Designing a nanobody against an Actinomycetes cupin

The site on this cupin from Actinomycetes poses a problem of mixed chemistry. Its strands expose small and hydrophobic side chains among charged ones, and the neighboring loops carry several acids. A nanobody has to cover nonpolar surface while leaving nearby polar groups with either water or a suitable partner.

Target sequence: MTDSDAHDDGVILDDLLREAAADAAGALWRLTGDDRQLDANVVRLRPDATVAEHVEPDLDVLVVGLSGEGALRCAGTLHDLRPGVLRLLPRGAARGVSAGPDGVVYLTVHRRRPGLAIRPRP

Starting nanobody: EVQLQASGGGLVQAGGSLRLSCAASRSLTDFTLMGWYRQAPGKQRELVASITLFDSTKYPDSVKGRFAISRDNAENTVYLQMNSLKPEDTAVYYCNTRDFRLRDFWGQGTQVTVSS

The predicted pose of the binder on its target:
């Protein structure tokens, strides 16, 4: 294990975006660390891509626009998603994202999800 | 079922101006992106101007500084102001809107002809 692996809990956004492949999508960066209390992701949507509307029942999610532009739907309302937008998506609200023609990059932050659990079937 | 009605094309001398209008049958707030495209004979359709629901605009270099897109939500109309027209701007101009689910709606074209 190298020191960089053990302590990699940050990223320089401009470097991340410059180094990403032109068609890279999804989580470009994830917060790591065995003792972390938060999950965070830098997410890129390709031009004209969507995140289908869905519900997160357990977690409030903070969304921060970082690059490009898109639209964020939350509980039926459309909001801008671009650099400088900060918005809380409350648990239980339906949410989705539509990227604009140049794509969009945003950060999500929420409390750490419980680990994978094998539930006894009810 | 979105209907878009484009108008305002015509014949104009080089250096002149035209204003295109695109009236929508629905509120413009139903769309996340609205735009104008053009197609000259034998060429592919190309973006000329776009505007988001949040008023962010984009233009290709070929028209930047000469064309301006705007919208009027009360009249459900998107506009393209074209100034300093050149013969190279001759084309059929189409308006387009796109909703949150990325479905595209197109108007019929309006011819713009710029004489030298």
């Amino acid at each position: 294990m190298t020191d960089s692996d053990a302590h990699d809990d940050g990223v320089i956004l401009d470097d991340l975006l410059r180094e990403a492949a032109a068609d890279a999508a999804g989580a470009l960066w994830r917060l790591t660390g065995d003792d972390r209390q938060l999950d965070a992701n830098v997410v890129r949507l390709r031009p004209d891509a969507t995140v289908a509307e869905h519900v997160e029942p357990d977690l409030d999610v903070l969304v921060v626009g970082l690059s490009g532009e898109g639209a964020l739907r939350c509980a039926g309302t459309l909001h801008d998603l671009r650099p400088g937008v900060l918005r809380l998506l409350p648990r239980g609200a339906a949410r989705g994202v539509s990227a604009g023609p140049d794509g969009v990059v945003y950060l999500t932050v929420h409390r750490r999800r419980p680990g994978l659990a094998i539930r006894p079937r009810p | 079922e979105v209907q878009l009605q484009a108008s305002g094309g015509g014949l104009v001398q080089a250096g002149g101006s035209l204003r295109l209008s695109c009236a929508a049958s629905r509120s413009l707030t139903d769309f996340t992106l609205m735009g104008w495209y053009r197609q000259a004979p034998g060429k592919q359709r190309e973006l000329v101007a776009s505007i988001t629901l949040f008023d962010s605009t984009k233009y290709p270099d070929s028209v930047k500084g000469r064309f301006a897109i705007s919208r009027d939500n009360a009249e459900n109309t998107v506009y393209l102001q074209m100034n300093s027209l050149k013969p190279e701007d001759t084309a059929v101009y189409y308006c387009n809107t796109r909703d949150f689910r990325l479905r595209d709606f197109w108007g019929q074209g309006t011819q713009v002809t710029v004489s030298s």

All structures here are computed, and every effect on binding is judged from a prediction model's rating of the interface, with nothing measured. Residues are numbered sequentially along each chain, without an antibody numbering scheme. Each mutant is made from the running best and compared with it, beginning with the starting nanobody. Edits always refer to the binder.

1. What does R101D do, reversing the charge of a CDR3 residue that has no steady contact with the target? The prediction is essentially unchanged, and the edit is not kept. The new aspartate only grazes the target's R73. This position probably lies too far toward the edge of the interface for its charge to matter much.

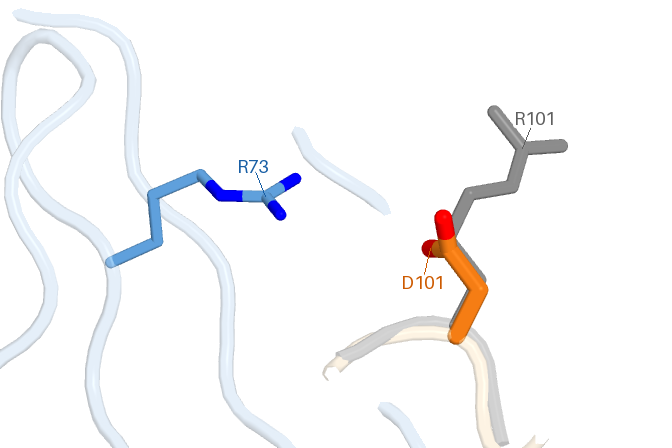
R101D beside the target's R73; in the close-ups, the old side chain is gray, the new one orange and target residues blue. The close-ups each come from a single predicted structure, whose polar contacts are dashed; the text counts only contacts that most of the models share.

2. In CDR1, L33 rests against the target's P101. How does L33R fare? It comes out far behind in the prediction and is dropped. The arginine forms a salt bridge with the target's D48 but gives up the proline contact. The binder's R98 already pairs with D48, so a second positive charge may add too little in these surroundings to repay the lost packing.

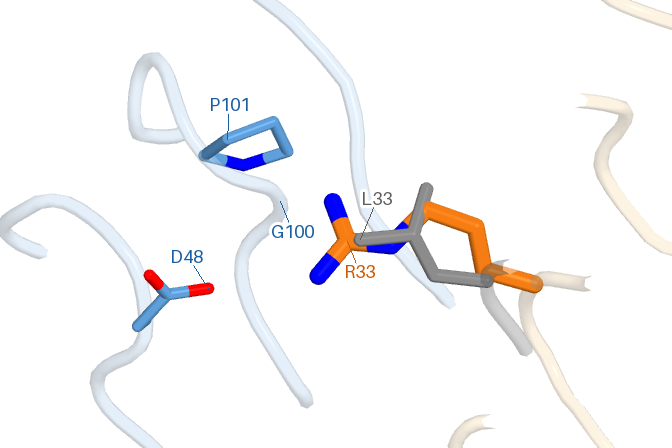
L33R with the target's D48, G100 and P101.

3. Suppose L33R is combined with L102G, which removes a CDR3 side chain lying against the target's D48, A49 and T50. What follows? The modelled interface deteriorates, and the starting design remains the running best. R33 now reaches both D48 and P101 on the target, but G102 makes no lasting contact. The pose shifts, and the binder's F100 loses its backbone hydrogen bond to the target's S98. Glycine probably leaves CDR3 with less support.

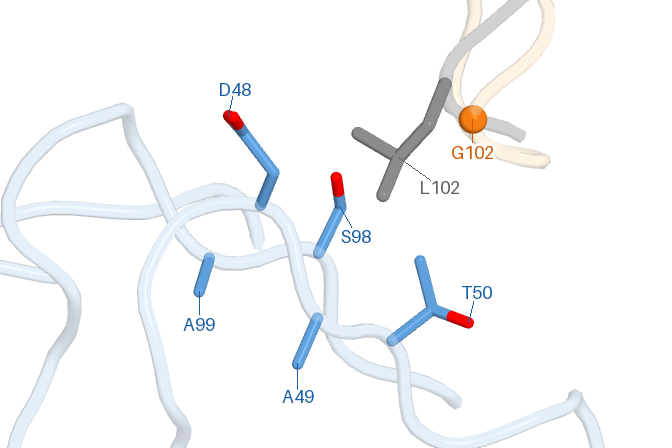
L102G with the target's D48, A49, T50, S98 and A99.

4. What if L33R is paired with L102Q, placing an amide where leucine meets the target's D48, A49 and T50? This mutant is superior by the score, and both edits enter the running best. Q102 hydrogen bonds to the target's S98 and to the backbone of D48, A49 and A99, while still lying against D48 and T50. R33 engages both D48 and P101. Among the mutants carrying R33, only position 102 differs, so glutamine makes the difference in that setting, probably by satisfying polar groups that leucine and glycine cannot. Whether it needs R33 is untested.

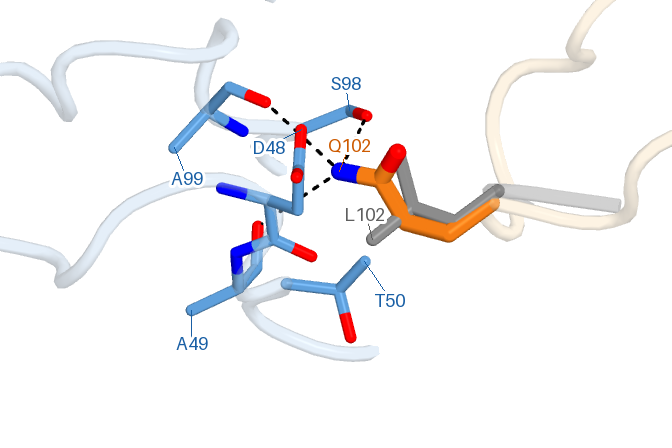
L102Q with the target's D48, A49, T50, S98 and A99.

5. In CDR2, L53 touches the target's L78, and S56 hydrogen bonds to the target's E69. How do L53Y and S56R perform together? The modelled interface improves, and both are carried forward. Y53 keeps the L78 contact. R56 forms salt bridges with the target's E69 and D80, though it also lies against the like-charged R82. Reaching both acids plausibly outweighs that repulsion, but the gain cannot be assigned to either edit alone.

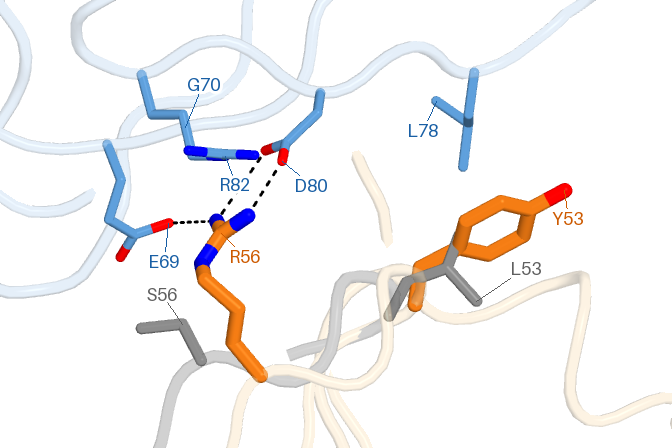
S56R and L53Y with the target's E69, G70, L78, D80 and R82.

6. The binder's R56 pairs with the target's E69 and D80, and its K58 with the target's D102. What is the effect of R56V with K58E? The mutant is far inferior by the score and is discarded. The model cannot place it on the target with confidence. Valine cannot form salt bridges, and glutamate would face another acid, so lost charge complementarity is a likely cause, with each edit's share unknown.

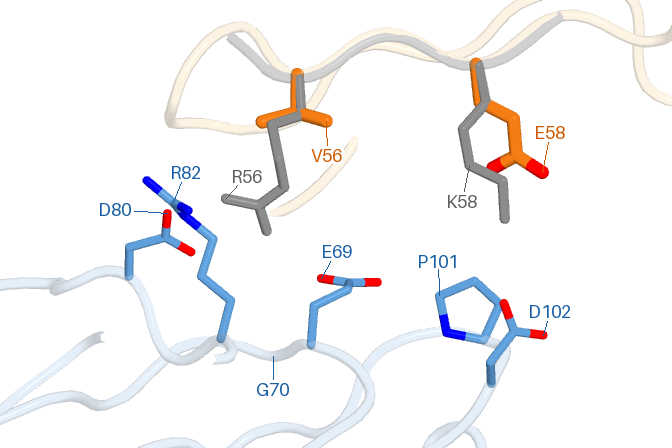
R56V and K58E, laid onto the earlier design's pose, with the target's E69, G70, D80, R82, P101 and D102.

7. The binder's Y53 sits on the target's L78, while F54 covers the target's A71, L78, H79 and D80. What happens with Y53F and F54W, which keep both positions aromatic? The pair falls far behind in the prediction and is not adopted. No reliable pose emerges. Tryptophan may be too bulky for the space that phenylalanine fills, or the tyrosine hydroxyl may matter in a way the contacts do not show.

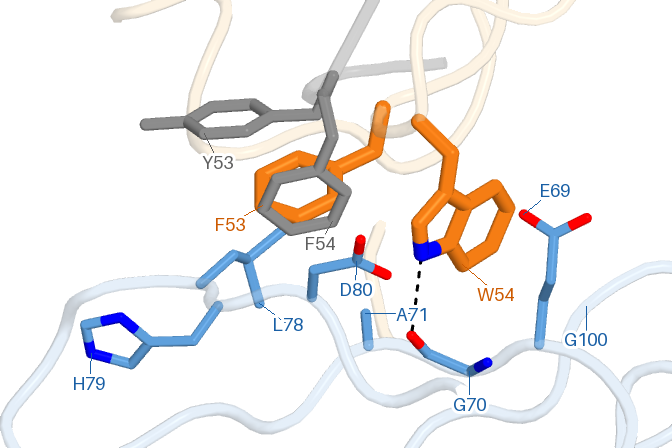
F54W and Y53F with the target's E69, G70, A71, L78, H79, D80 and G100.

8. Q102 in the binder hydrogen bonds to the target's S98 and the backbone of D48, A49 and A99. How does Q102E, with nearly the same shape, compare? The modelled interface deteriorates sharply, so glutamine stays. The mutant's placement is uncertain, but chemistry suggests a reason. Glutamine's amide can donate hydrogen bonds to backbone carbonyls, whereas a charged glutamate only accepts them and would also sit beside the acidic D48.

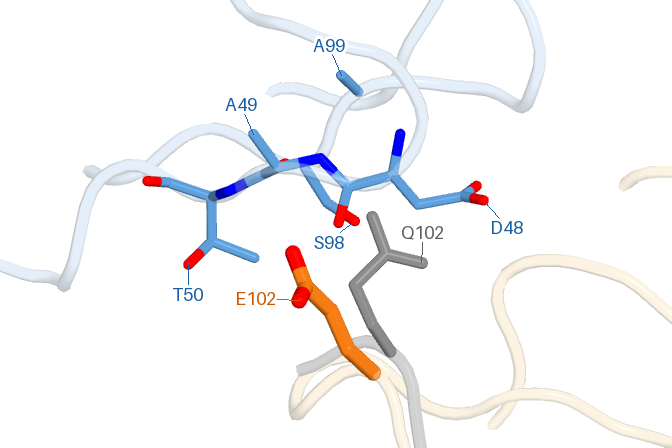
Q102E, laid onto the earlier design's pose, with the target's D48, A49, T50, S98 and A99.

9. The ring of the binder's F54 lies against the target's A71, L78, H79 and D80. What does F54R bring? It is inferior by the score, by a wide margin, and F54 is retained. The model finds no convincing arrangement for the complex. Although arginine could in principle pair with D80, a flexible, charged side chain is probably a poor substitute for a ring against alanine and leucine.

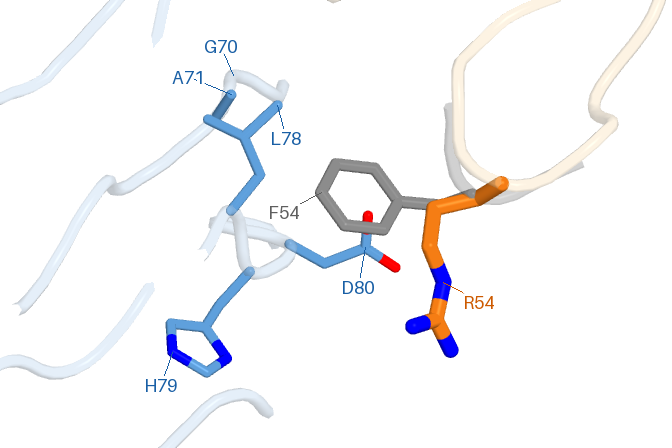
F54R with the target's G70, A71, L78, H79 and D80.

10. The binder's R33 and R98 both form salt bridges with the target's D48, and R33 also touches the target's P101. What comes of R33Y with R98Y? This mutant lands far behind in the prediction, and both arginines stay. It has no dependable pose. The edits strip D48 of its positive partners and introduce bulky rings, and either could be responsible. The starting design docks with leucine at 33, so arginine there is not required for a pose.

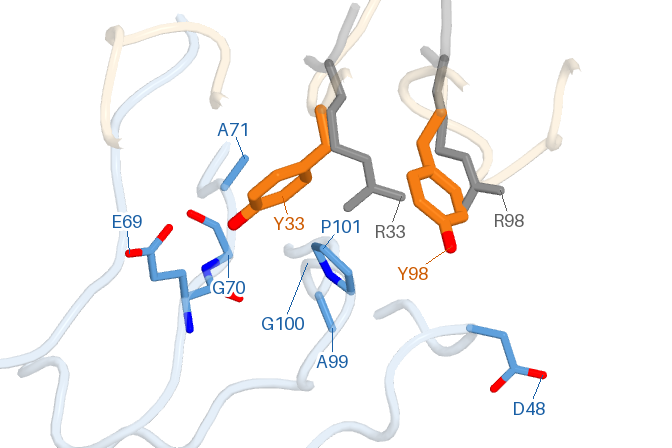
R33Y and R98Y with the target's D48, E69, G70, A71, A99, G100 and P101.

11. D55 lies in CDR2 and makes no persistent contact with the target. Does D55S change anything? The two designs are about level by the score, and the running best keeps its aspartate. Serine likewise stays clear of the target. Removing a negative charge seems to matter little when the side chain has no partner across the interface.

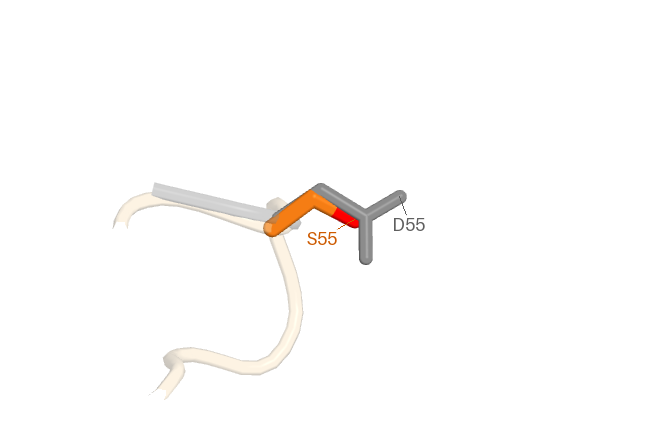
D55S, with no target residue close enough to be drawn.

12. The binder's K58 forms a salt bridge with the target's D102. How does K58R, which preserves the charge, turn out? It comes out ahead in the prediction and becomes the running best. R58 keeps the salt bridge and also settles against the target's P101. Arginine's longer reach and flat guanidinium group probably let it serve the acid and the proline at once.

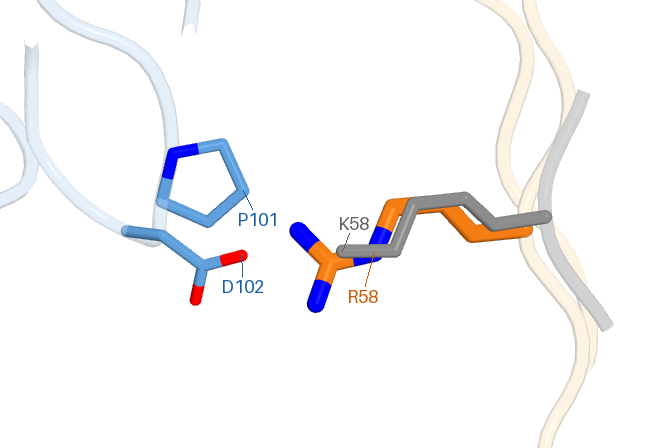
K58R with the target's P101 and D102.

13. F100 in CDR3 nestles among the target's A71, R73, L78, G96, V97 and S98, and its backbone hydrogen bonds to S98. What does the added hydroxyl of F100Y do? The modelled interface deteriorates, and phenylalanine is kept. Y100 preserves the backbone bond but packs only against R73. The binder's T32 gains contact with the target's L78, while its Q102 loses the hydrogen bond to S98. The hydroxyl probably keeps the ring from seating in this snug, largely nonpolar patch.

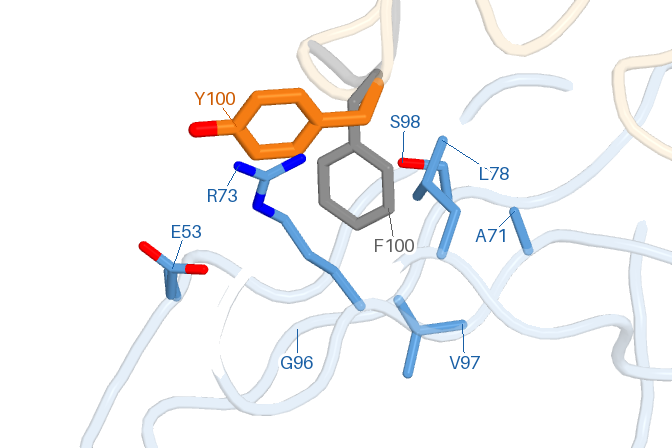
F100Y with the target's E53, A71, R73, L78, G96, V97 and S98.

14. The binder's F54 covers the target's A71 and L78 through D80, and F100 covers A71, R73, L78 and G96 through S98. What results from F54W with F100G? The mutant is heavily inferior by the score and is set aside. Its position on the target cannot be predicted with confidence. Glycine removes a broad packing surface, and tryptophan may crowd the adjacent one. F54W again appears with another edit, so its own effect remains unresolved.

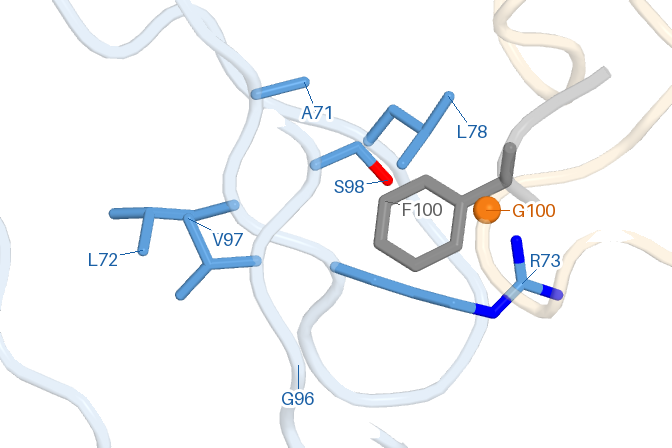
F100G with the target's A71, L72, R73, L78, G96, V97 and S98.

15. The binder's T32 only brushes the target's A71 and L78, while R56 bridges the target's E69 and D80 near R82. How do T32D and R56E fare together? They come out well behind in the prediction, a large loss, and neither is kept. The model settles on no trustworthy pose. Glutamate might suit R82, but it would probably be repelled by E69 and D80. Aspartate at 32 could also be costly beside nonpolar residues.

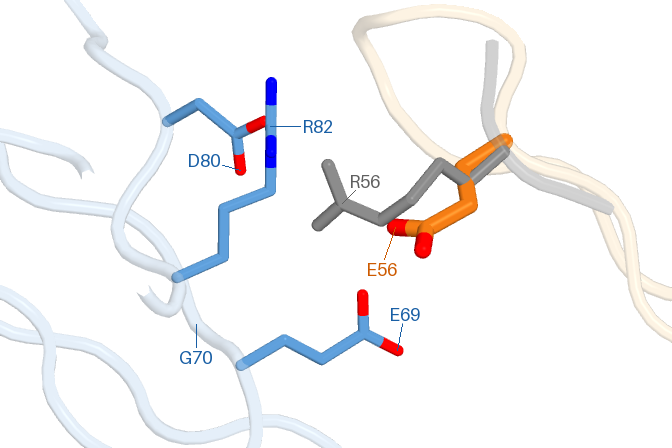
R56E, laid onto the earlier design's pose, with the target's E69, G70, D80 and R82.

16. What happens when F54S puts a small polar side chain in place of the ring on the target's A71, L78, H79 and D80? The modelled interface deteriorates greatly, leaving the running best as it is. S54 hydrogen bonds to D80, and the binder's Y53 gains packing on H79 and hydrogen bonds to the backbone of H79 and D80. However, the ring's packing is gone, and the binder's R56 loses its salt bridge to D80. The new hydrogen bonds apparently cannot make up for those losses.

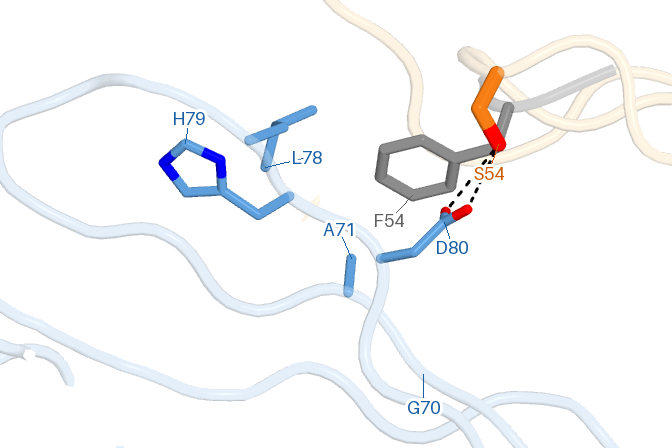
F54S with the target's G70, A71, L78, H79 and D80.

The best design overall carries L33R, L53Y, S56R, K58R and L102Q. It comes out far ahead of the starting nanobody in the prediction, and its interface is modelled with confidence.

Final nanobody: EVQLQASGGGLVQAGGSLRLSCAASRSLTDFTRMGWYRQAPGKQRELVASITYFDRTRYPDSVKGRFAISRDNAENTVYLQMNSLKPEDTAVYYCNTRDFRQRDFWGQGTQVTVSS

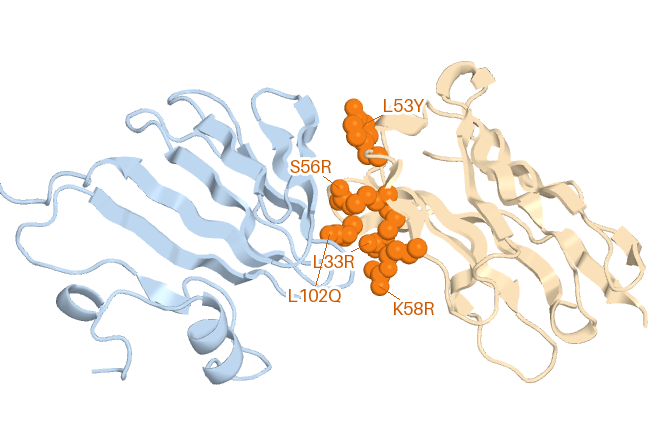
The whole final complex, with the target pale blue, the binder pale orange and the side chains that differ from the start shown as orange spheres.

For this target, the predictions favor phenylalanine at binder positions 54 and 100, covering the strand surface around the target's A71 and L78, with tyrosine at 53 alongside. Around these rings they favor positive partners for the target's acids: arginine at 56 for E69 and D80, at 58 for D102 and the adjacent P101, and at 33 and 98 for D48. At 102 they favor glutamine, a neutral hydrogen bond donor for the target's backbone, and R33 is favorable only in its company among the combinations tried.

The predictions argue against serine or arginine at 54, tyrosine at 100, and glycine or glutamate at 102. Acids facing the target's acidic residues, and tryptophan at 54, also look unfavorable, though the evidence at 54, 56 and 58 for these comes from paired edits. Binder positions 55 and 101 tolerate the changes tried and appear to contribute little to predicted binding.